The target was a bacterial tetratricopeptide repeat protein: MKKILILILTLASVQGFTEEFNASTEYSRLETLYNHEIELGHYDRAIKILLDLDEMFPGETEILFKLVDAYVKKGKAVPCWIMLSPWSAATESDILNRKKAEKLLENKDLKNHCN

The starting binder was a nanobody, numbered sequentially along its chain: QVQLVESGGGLVQAGDSLRLSCAASGRTSRVLTMAWFRQAPGKEREFVAAIDLTDGSTYYADSVRGRFTISKDNAKNTVNLRMNSLKSEDTAIYYCAAARFDITEFPDEPSLYSYWGQGTQVTVSS

Structure prediction before any mutation:
């Protein structure tokens, strides 16, 4: 009983740590690729990377802000679902990212892709 | 999440016309680009045509420009490929693809398309 319980807790801890580490590593890898594509002006490739990141990390405000920014740089209307998504509001940075996105859209003559 | 089903493939003779259709189902509200790619045996998958569903803009590979026409139905998320003046070089498996955004820069890049159909065979005999 005692050895089985310790083994179960140890395995769960390793799996949780491994999953968190793998997600953090993949986030960093994709963010590096995103930055590279943005620097080259490849907005379609940058948007694809951000869509993959958003699927992995729903509600992450840095990703959602970067999506808005990429669409604005591309000169295309921002899809409505981006601003309608449930943005995290847990931190001061989260609130700032939402406000920065709203400011980008305020100064653009772009139509949302509302469906 | 999104399923793509191609139809209309078959065996035809050089000079004939053929129409392919692709129907999208599932969570289609975010599908904003649809495209056709093709793959001949021993070759890499090659771009044929794409259509931006938000504004109707179309894109073609040079090898099919003037012969093929991509169009959308009045209903969203269904596209057609009309192929005129078919050549033996057009023999391939034709794949429908869909992207979650309106592609304008790299419509010929397969990695931008998140959803793929199973393909339909087109064979053009001389």
């Amino acid at each position: 009983m005692k050895k089985i319980l310790i083994l179960i807790l140890t395995l769960a801890s390793v799996q949780g740590f491994t999953e968190e580490f793998n997600a953090s590593t993949e986030y960093s890898r994709l963010e590096t690729l995103y930055n590279h594509e943005i620097e080259l002006g490849h907005y379609d490739r940058a948007i694809k990377i951000l869509l993959d990141l958003d699927e992995m990390f729903p509600g992450e405000t840095e990703i959602l802000f970067k999506l808005v920014d990429a669409y604005v740089k591309k000169g295309k209307a921002v899809p409505c679902w981006i601003m309608l998504s449930p943005w995290s509001a847990a931190t001061e940075s989260d609130i700032l990212n939402r406000k920065k996105a709203e400011k980008l859209l305020e100064n653009k003559d772009l139509k949302n892709h509302c469906n | 999440q999104v399923q793509l089903v191609e139809s209309g493939g078959g065996l035809v003779q050089a000079g004939d016309s053929l129409r392919l259709s692709c129907a999208a189902s599932g969570r289609t509200s975010r599908v904003l680009t649809m495209a056709w790619f093709r793959q001949a045996p021993g070759k890499e998958r090659e771009f044929v045509a794409a259509i931006d569903l938000t504004d109707g803009s179309t894109y073609y590979a040079d090898s099919v420009r003037g012969r093929f026409t991509i169009s959308k139905d009045n209903a969203k998320n269904t596209v057609n490929l009309r192929m005129n003046s078919l050549k033996s070089e057009d023999t391939a498996i034709y794949y429908c693809a869909a992207a979650r955004f309106d592609i304008t820069e790299f419509p010929d890049e397969p990695s931008l398309y998140s959803y793929w159909g199973q393909g339909t065979q087109v064979t053009v005999s001389s």

All structures and binding effects described here came from computation, and none was measured.

## Round 1: positions 101 and 103

Under phenylalanine 101 to tryptophan and isoleucine 103 to valine, both in the binder's CDR3 loop, the predicted interface became far weaker. Phe101 had rested against the target's Asp44, Ile47, Lys48 and Leu51, while Ile103 only grazed Asp44 and Lys74. The variant could not be placed reliably on the target. Tryptophan may have been too large for this helical surface, but the two effects could not be separated. The starting design remained the baseline.

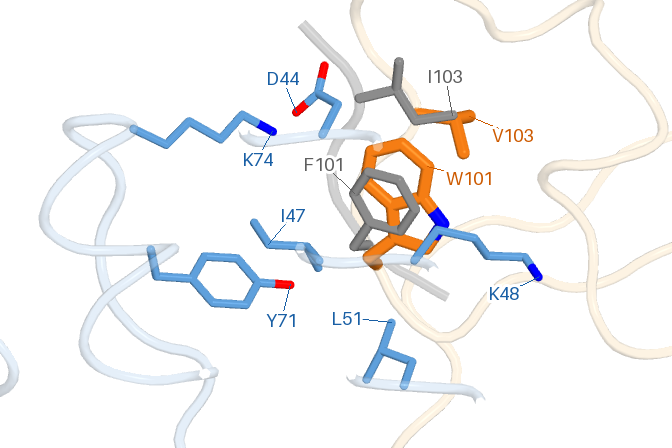
Phenylalanine 101 to tryptophan and isoleucine 103 to valine near target Asp44, Ile47, Leu51 and Lys74, with old side chains gray, new ones orange and target residues blue. Only one of the repeated predictions is pictured each time, with dashes for its possible hydrogen bonds; the text follows the consensus of the predictions, so the two can differ.

## Round 2: position 111

Serine 111 to leucine modified CDR3, and predicted affinity fell. Serine had made only glancing contact with the target's Lys48, whereas leucine formed a backbone hydrogen bond to it. The contacts did not explain the decline, and the substitution was dropped.

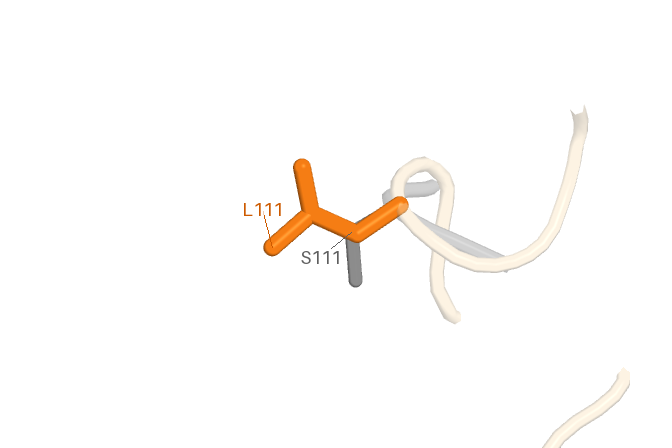
Serine 111 to leucine, with no target residue close enough to be drawn.

## Round 3: position 101

In silico, phenylalanine 101 to leucine raised affinity for the target. Leucine gave up the contact with target Lys48 but stayed against Asp44, Ile47 and Leu51, and the binder's Asp102 gained a hydrogen bond to target Tyr71. A smaller, branched side chain probably fitted this largely hydrophobic patch better than a ring. The variant became the baseline.

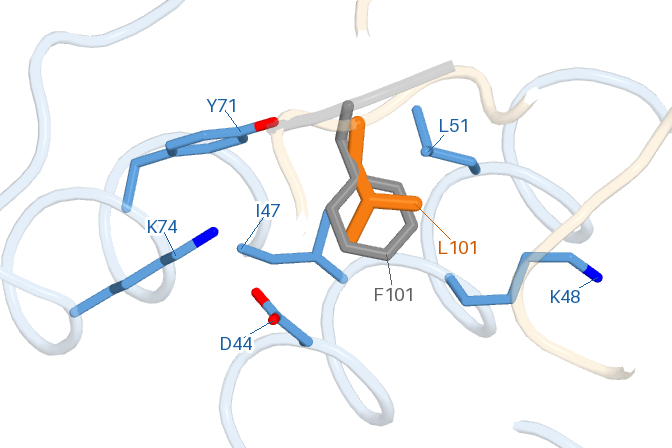
Phenylalanine 101 to leucine among target Asp44, Ile47, Lys48, Leu51 and Tyr71.

## Round 4: position 114

With serine 114 to aspartate in CDR3, modelled binding weakened. Aspartate turned a faint contact with target Lys48 into a salt bridge. However, the binder's Arg100 now lay near that like-charged lysine, its Asp55 and Asp102 lost their salt bridges to target Lys76, and the bond to Tyr71 disappeared. The new charge pair apparently cost more elsewhere than it supplied, and it was not kept.

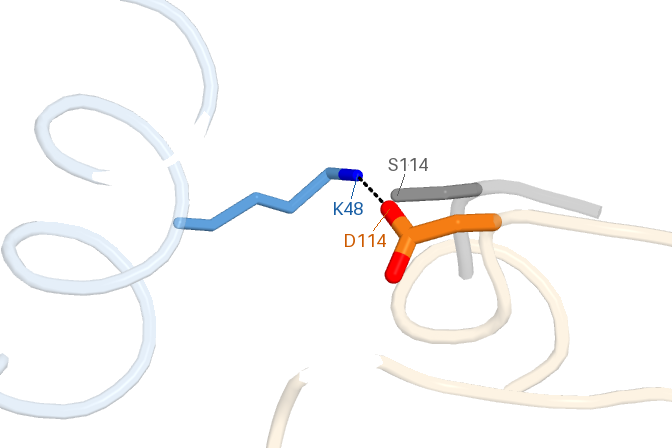
Serine 114 to aspartate beside target Lys48.

## Round 5: position 100

Under the arginine 100 to valine variant, interaction with the target was predicted to be strongly disfavoured. This CDR3 arginine had lain along target Leu51 and formed a salt bridge with Glu55. Valine merely brushed Leu51 and Tyr71, and the binder's Asp102 lost its bond to Tyr71. The site seemed to need both the reach and the charge of arginine, which was retained.

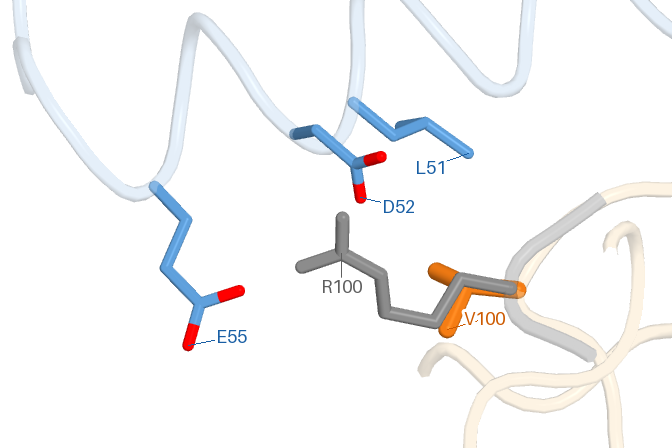
Arginine 100 to valine near target Leu51, Asp52 and Glu55.

## Round 6: position 104

Under threonine 104 to proline in CDR3, the computed interface became much weaker. Threonine had made a backbone hydrogen bond to target Asp44 and leaned on Lys74, but proline scarcely reached Asp44. The binder's links from Asp102 to Tyr71 and Lys74, and from Asp55 to Lys76, also broke, despite new contacts from its Arg100 and Tyr115. Proline lacks a backbone amide hydrogen and restricts loop shape, either of which could account for the loss. Threonine stayed.

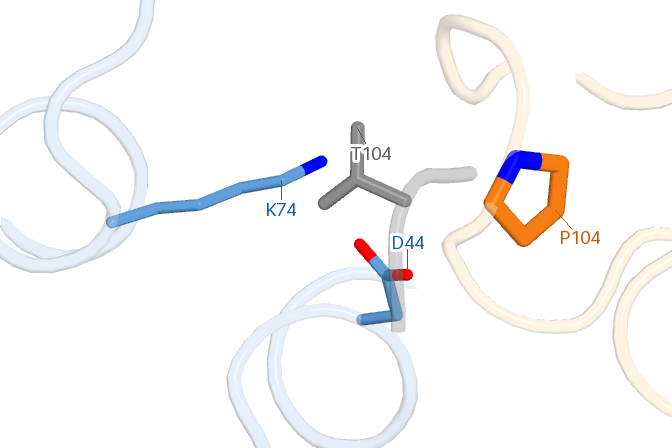
Threonine 104 to proline near target Asp44 and Lys74.

## Round 7: position 109

Through glutamate 109 to aspartate, CDR3 received a shorter acid, and predicted affinity rose. The salt bridge with target Arg45 survived, although the additional packing against it did not. The binder's Asp102 also lost its bond to Tyr71, and its Arg100 approached target Lys48, so the contacts offered no clear explanation. A less flexible side chain may have held the salt bridge at lower cost. Asp109 joined Leu101 in the baseline.

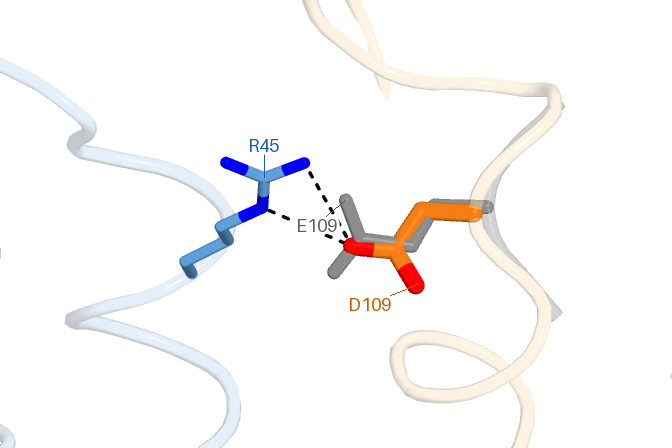
Glutamate 109 to aspartate beside target Arg45.

## Round 8: position 32

In silico, leucine 32 to isoleucine in CDR1 lowered affinity. Leucine had lightly touched target Pro79, while isoleucine found no lasting contact. In CDR3, Asp102 lost its salt bridge to target Lys76, and Glu105 lost contacts with His42 and Tyr43. Branching nearer the backbone may have shifted how the loops sat together. Leucine was kept.

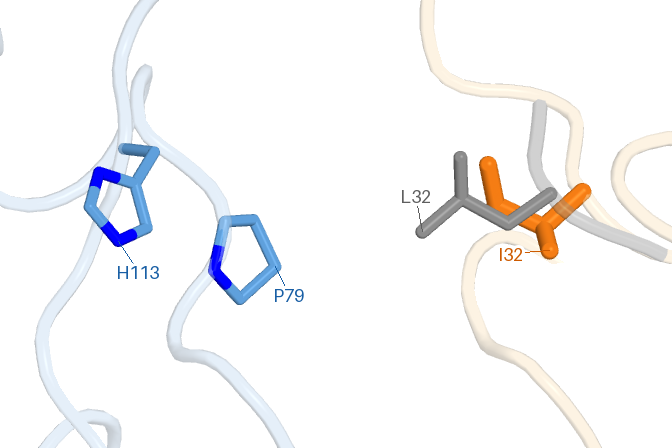
Leucine 32 to isoleucine near target Pro79 and His113.

## Round 9: positions 30 and 102

With arginine 30 to asparagine in CDR1 and aspartate 102 to lysine in CDR3, predicted binding weakened sharply. Asparagine lost the contact that arginine had made with target Trp81. Lys102 preserved a backbone hydrogen bond to target Lys74 but forfeited the salt bridges to Lys74 and Lys76. A positive charge beside these lysines was plausibly unwelcome, although neither substitution was tested alone. Both were discarded.

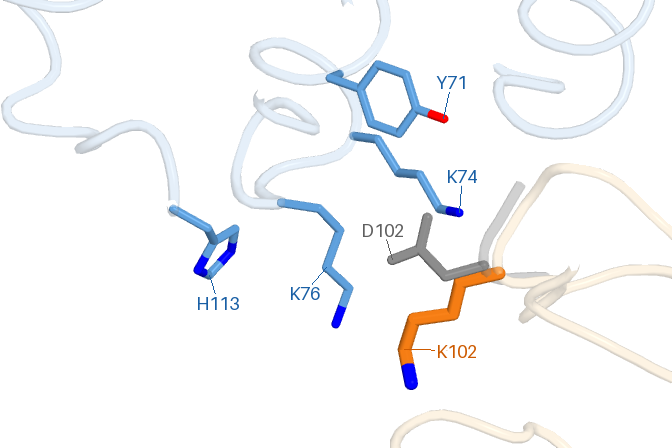
Aspartate 102 to lysine near target Tyr71, Lys74 and Lys76.

## Round 10: positions 30 and 32

Under the variant combining arginine 30 to isoleucine and leucine 32 to arginine, the modelled interaction was disfavoured. Neither new CDR1 residue engaged the target consistently, so the contacts with Trp81 and Pro79 vanished. The binder's Arg100 also lost its salt bridge to target Asp52 and its hydrogen bond to the Leu51 backbone. The original pair seemed to help position the binder, and the baseline was unchanged.

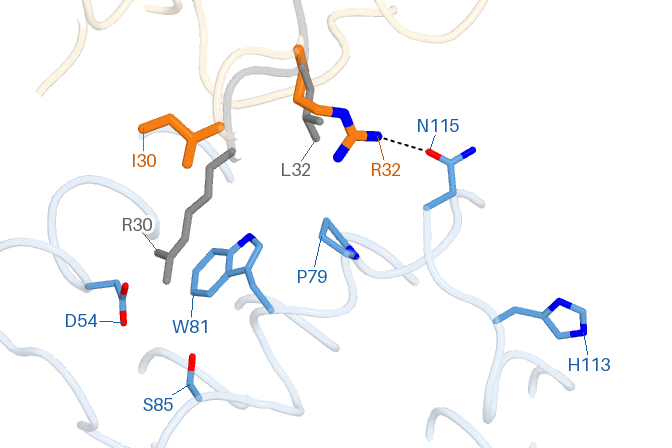
Arginine 30 to isoleucine and leucine 32 to arginine near target Asp54, Pro79 and Trp81.

## Round 11: positions 109 and 111

Under aspartate 109 to glutamine and serine 111 to phenylalanine, the predicted interface became neither clearly stronger nor weaker. Glutamine replaced the salt bridge to target Arg45 with a hydrogen bond. Phenylalanine kept the backbone bond that serine now made to target Lys48 and spread across Arg45, Lys48 and Ile49. Meanwhile, the binder's Leu101 lost Leu51 and its Asp102 lost Lys76. Gains and losses may have cancelled, and the pair was not adopted.

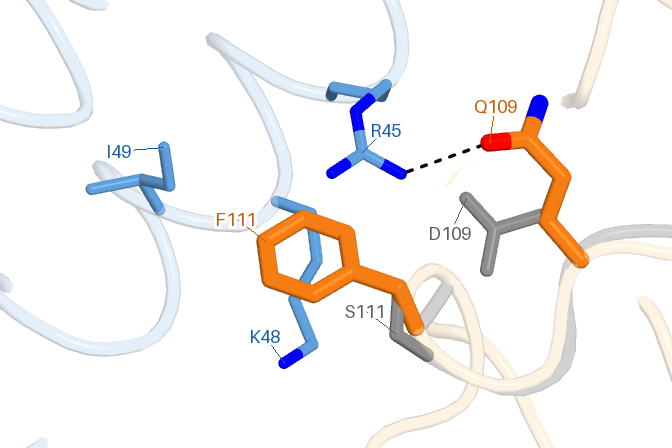
Aspartate 109 to glutamine and serine 111 to phenylalanine beside target Arg45, Lys48 and Ile49.

## Round 12: positions 111 and 113

Serine 111 to tyrosine and tyrosine 113 to arginine altered CDR3 together, and computed affinity fell steeply. Ser111 had bonded to target Lys48 through the backbone, and Tyr113 had just skimmed the same residue. No dependable bound arrangement emerged for the variant, leaving no new contacts to interpret. Extra bulk or a positive charge near Lys48 might have interfered. Neither substitution was carried forward.

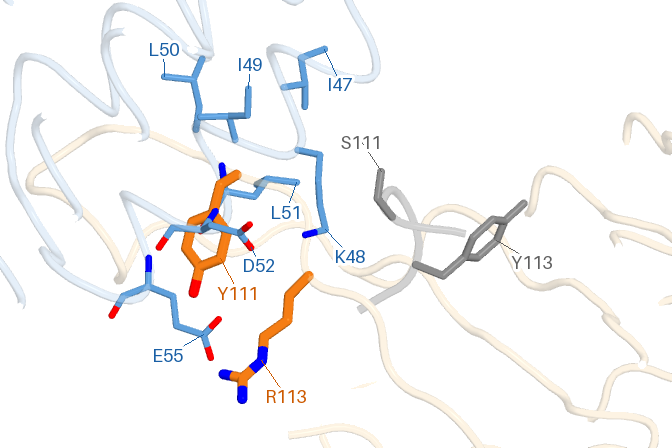
Serine 111 to tyrosine and tyrosine 113 to arginine, laid onto the earlier design's pose near target Lys48, Ile49 and Asp52.

## Round 13: position 105

In silico, glutamate 105 to glutamine in CDR3 left affinity about the same. Glutamine kept the hydrogen bonds to the target's Tyr43 and Asp44 backbone and the packing against His42 and Asp44. It also reached the Gly41 backbone and removed a like-charge pairing with Asp44. These apparent advantages brought no clear gain, so the baseline kept glutamate.

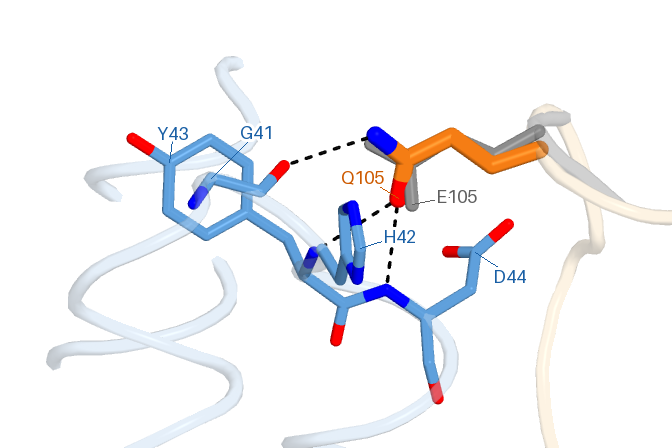
Glutamate 105 to glutamine beside target Gly41, His42, Tyr43 and Asp44.

## Round 14: position 109

With aspartate 109 to glycine, predicted binding weakened greatly. Glycine had no side chain to offer target Arg45, and the salt bridge disappeared. The binder's Arg100 switched from target Asp52 to Asp54, and its Glu105 came away from His42. Glutamine had been tolerated here alongside Phe111, so the loss probably reflected having no polar partner for Arg45, perhaps with a looser loop. Aspartate stayed.

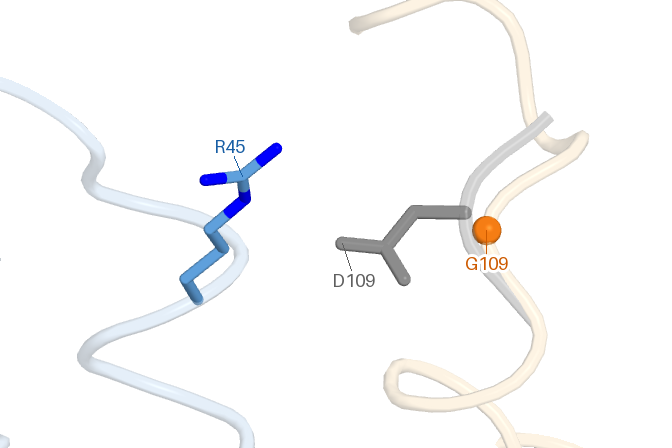
Aspartate 109 to glycine near target Arg45.

## Round 15: positions 102 and 105

Under the variant combining aspartate 102 to valine and glutamate 105 to glutamine, the predicted interaction was favoured. Valine surrendered the salt bridges to target Lys74 and Lys76, but nestled against Tyr71 and Lys76 and made backbone hydrogen bonds to Tyr71 and Lys74. Gln105 behaved as in round 13. Elsewhere, the binder's Arg30 gained a salt bridge to target Asp54, Leu32 settled against Pro79 and Ile103 against Asp44, while Arg100 and Ser111 lost hydrogen bonds.

Because Gln105 alone had changed little, the gain pointed to Val102, at least in this pairing. A tyrosine ring and the hydrocarbon stem of a lysine can offer a good surface for a small nonpolar residue. Both substitutions entered the baseline.

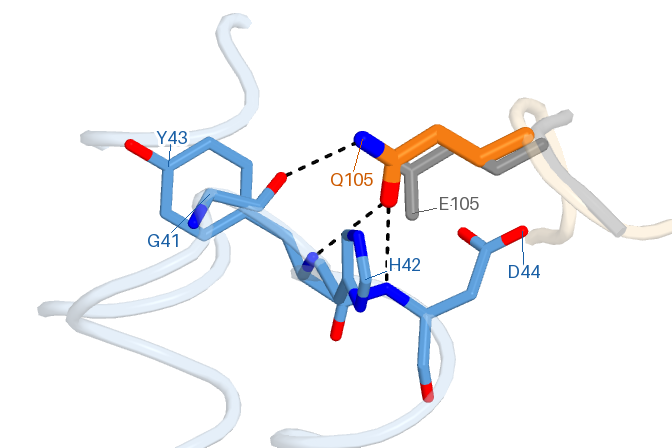
Glutamate 105 to glutamine, in the variant also carrying Val102, beside target Gly41, His42, Tyr43 and Asp44.

## Round 16: position 104

Under threonine 104 to aspartate, the modelled interface stayed about as strong. Aspartate preserved the backbone hydrogen bond to target Asp44 and replaced threonine's hydrogen bond to Lys74 with salt bridges to Lys74 and Lys76. It also put a negative charge near Asp44, which may have offset that attraction. Together with the proline result, this suggested that the backbone mattered more here than the side chain. Threonine was retained.

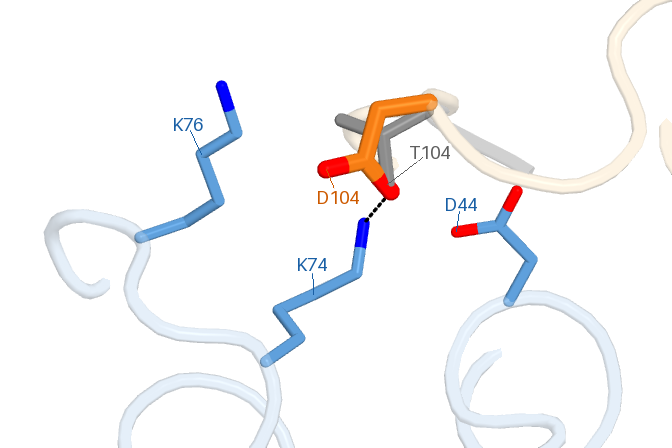
Threonine 104 to aspartate among target Asp44, Lys74 and Lys76.

## Round 17: position 112

Leucine 112 to glutamate added a charge to CDR3, and predicted affinity fell substantially. Leucine had fitted against target Asp44, Arg45 and Lys48, whereas glutamate hardly met them and formed no salt bridge. The binder's Ile103 and Phe106 also lost contacts with Asp44. These charged target residues appeared to present their nonpolar portions at this spot, and leucine was kept.

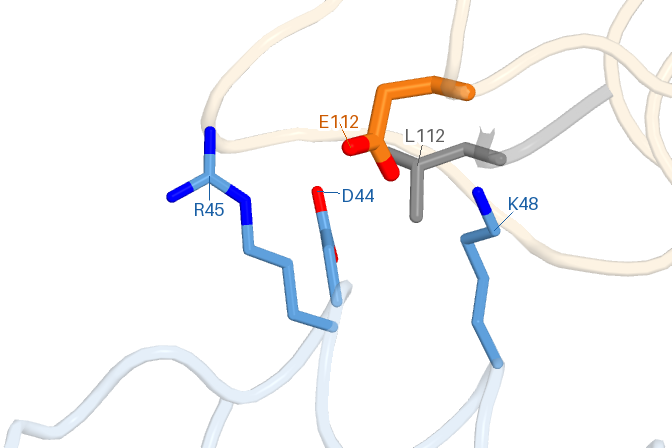
Leucine 112 to glutamate near target Asp44, Arg45 and Lys48.

## The resulting design

The best design was the baseline from round 15, carrying Leu101, Val102, Gln105 and Asp109. It was predicted to bind far better than the starting nanobody, with a confidently modelled interface.

Its sequence was: QVQLVESGGGLVQAGDSLRLSCAASGRTSRVLTMAWFRQAPGKEREFVAAIDLTDGSTYYADSVRGRFTISKDNAKNTVNLRMNSLKSEDTAIYYCAAARLVITQFPDDPSLYSYWGQGTQVTVSS

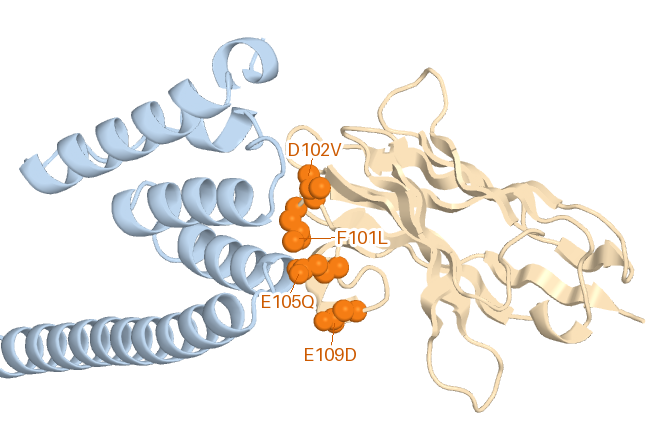
The whole final complex, with the target pale blue, the binder pale orange and side chains that differ from the start as orange spheres.

## What the target wants from a binder

The predictions favoured an interface carried mainly by CDR3. Binder position 100 suited a long, positive side chain that crossed target Leu51 to reach Asp52 and Glu55. Position 109 did best with a short acid facing Arg45. Modest hydrophobic residues were preferred in between and just beyond: leucine at 101 against Ile47 and Leu51, valine at 102 against Tyr71 and Lys76, and leucine at 112 against Asp44, Arg45 and Lys48.

Position 104 appeared to need a backbone able to bond to target Asp44, and position 105 accepted glutamine or glutamate for bonding to the backbone around Tyr43. The binder's Phe106, never varied, covered His42, Asp44 and Arg45. Outside CDR3, the predictions favoured keeping Arg30 against target Trp81 and Asp54, and Leu32 against Pro79, while the untested CDR2 residues Asp52 and Asp55 paired with target Lys76.

The predictions argued against valine at 100, proline at 104, glycine at 109, leucine at 111, isoleucine at 32 and acids at 112 or 114. Tryptophan at 101, lysine at 102, tyrosine at 111 and arginine at 113 were suspect, though each was seen only alongside another substitution. On this highly charged surface, adding a salt bridge did not by itself improve predicted binding, and close nonpolar fit with intact backbone hydrogen bonds was the better guide.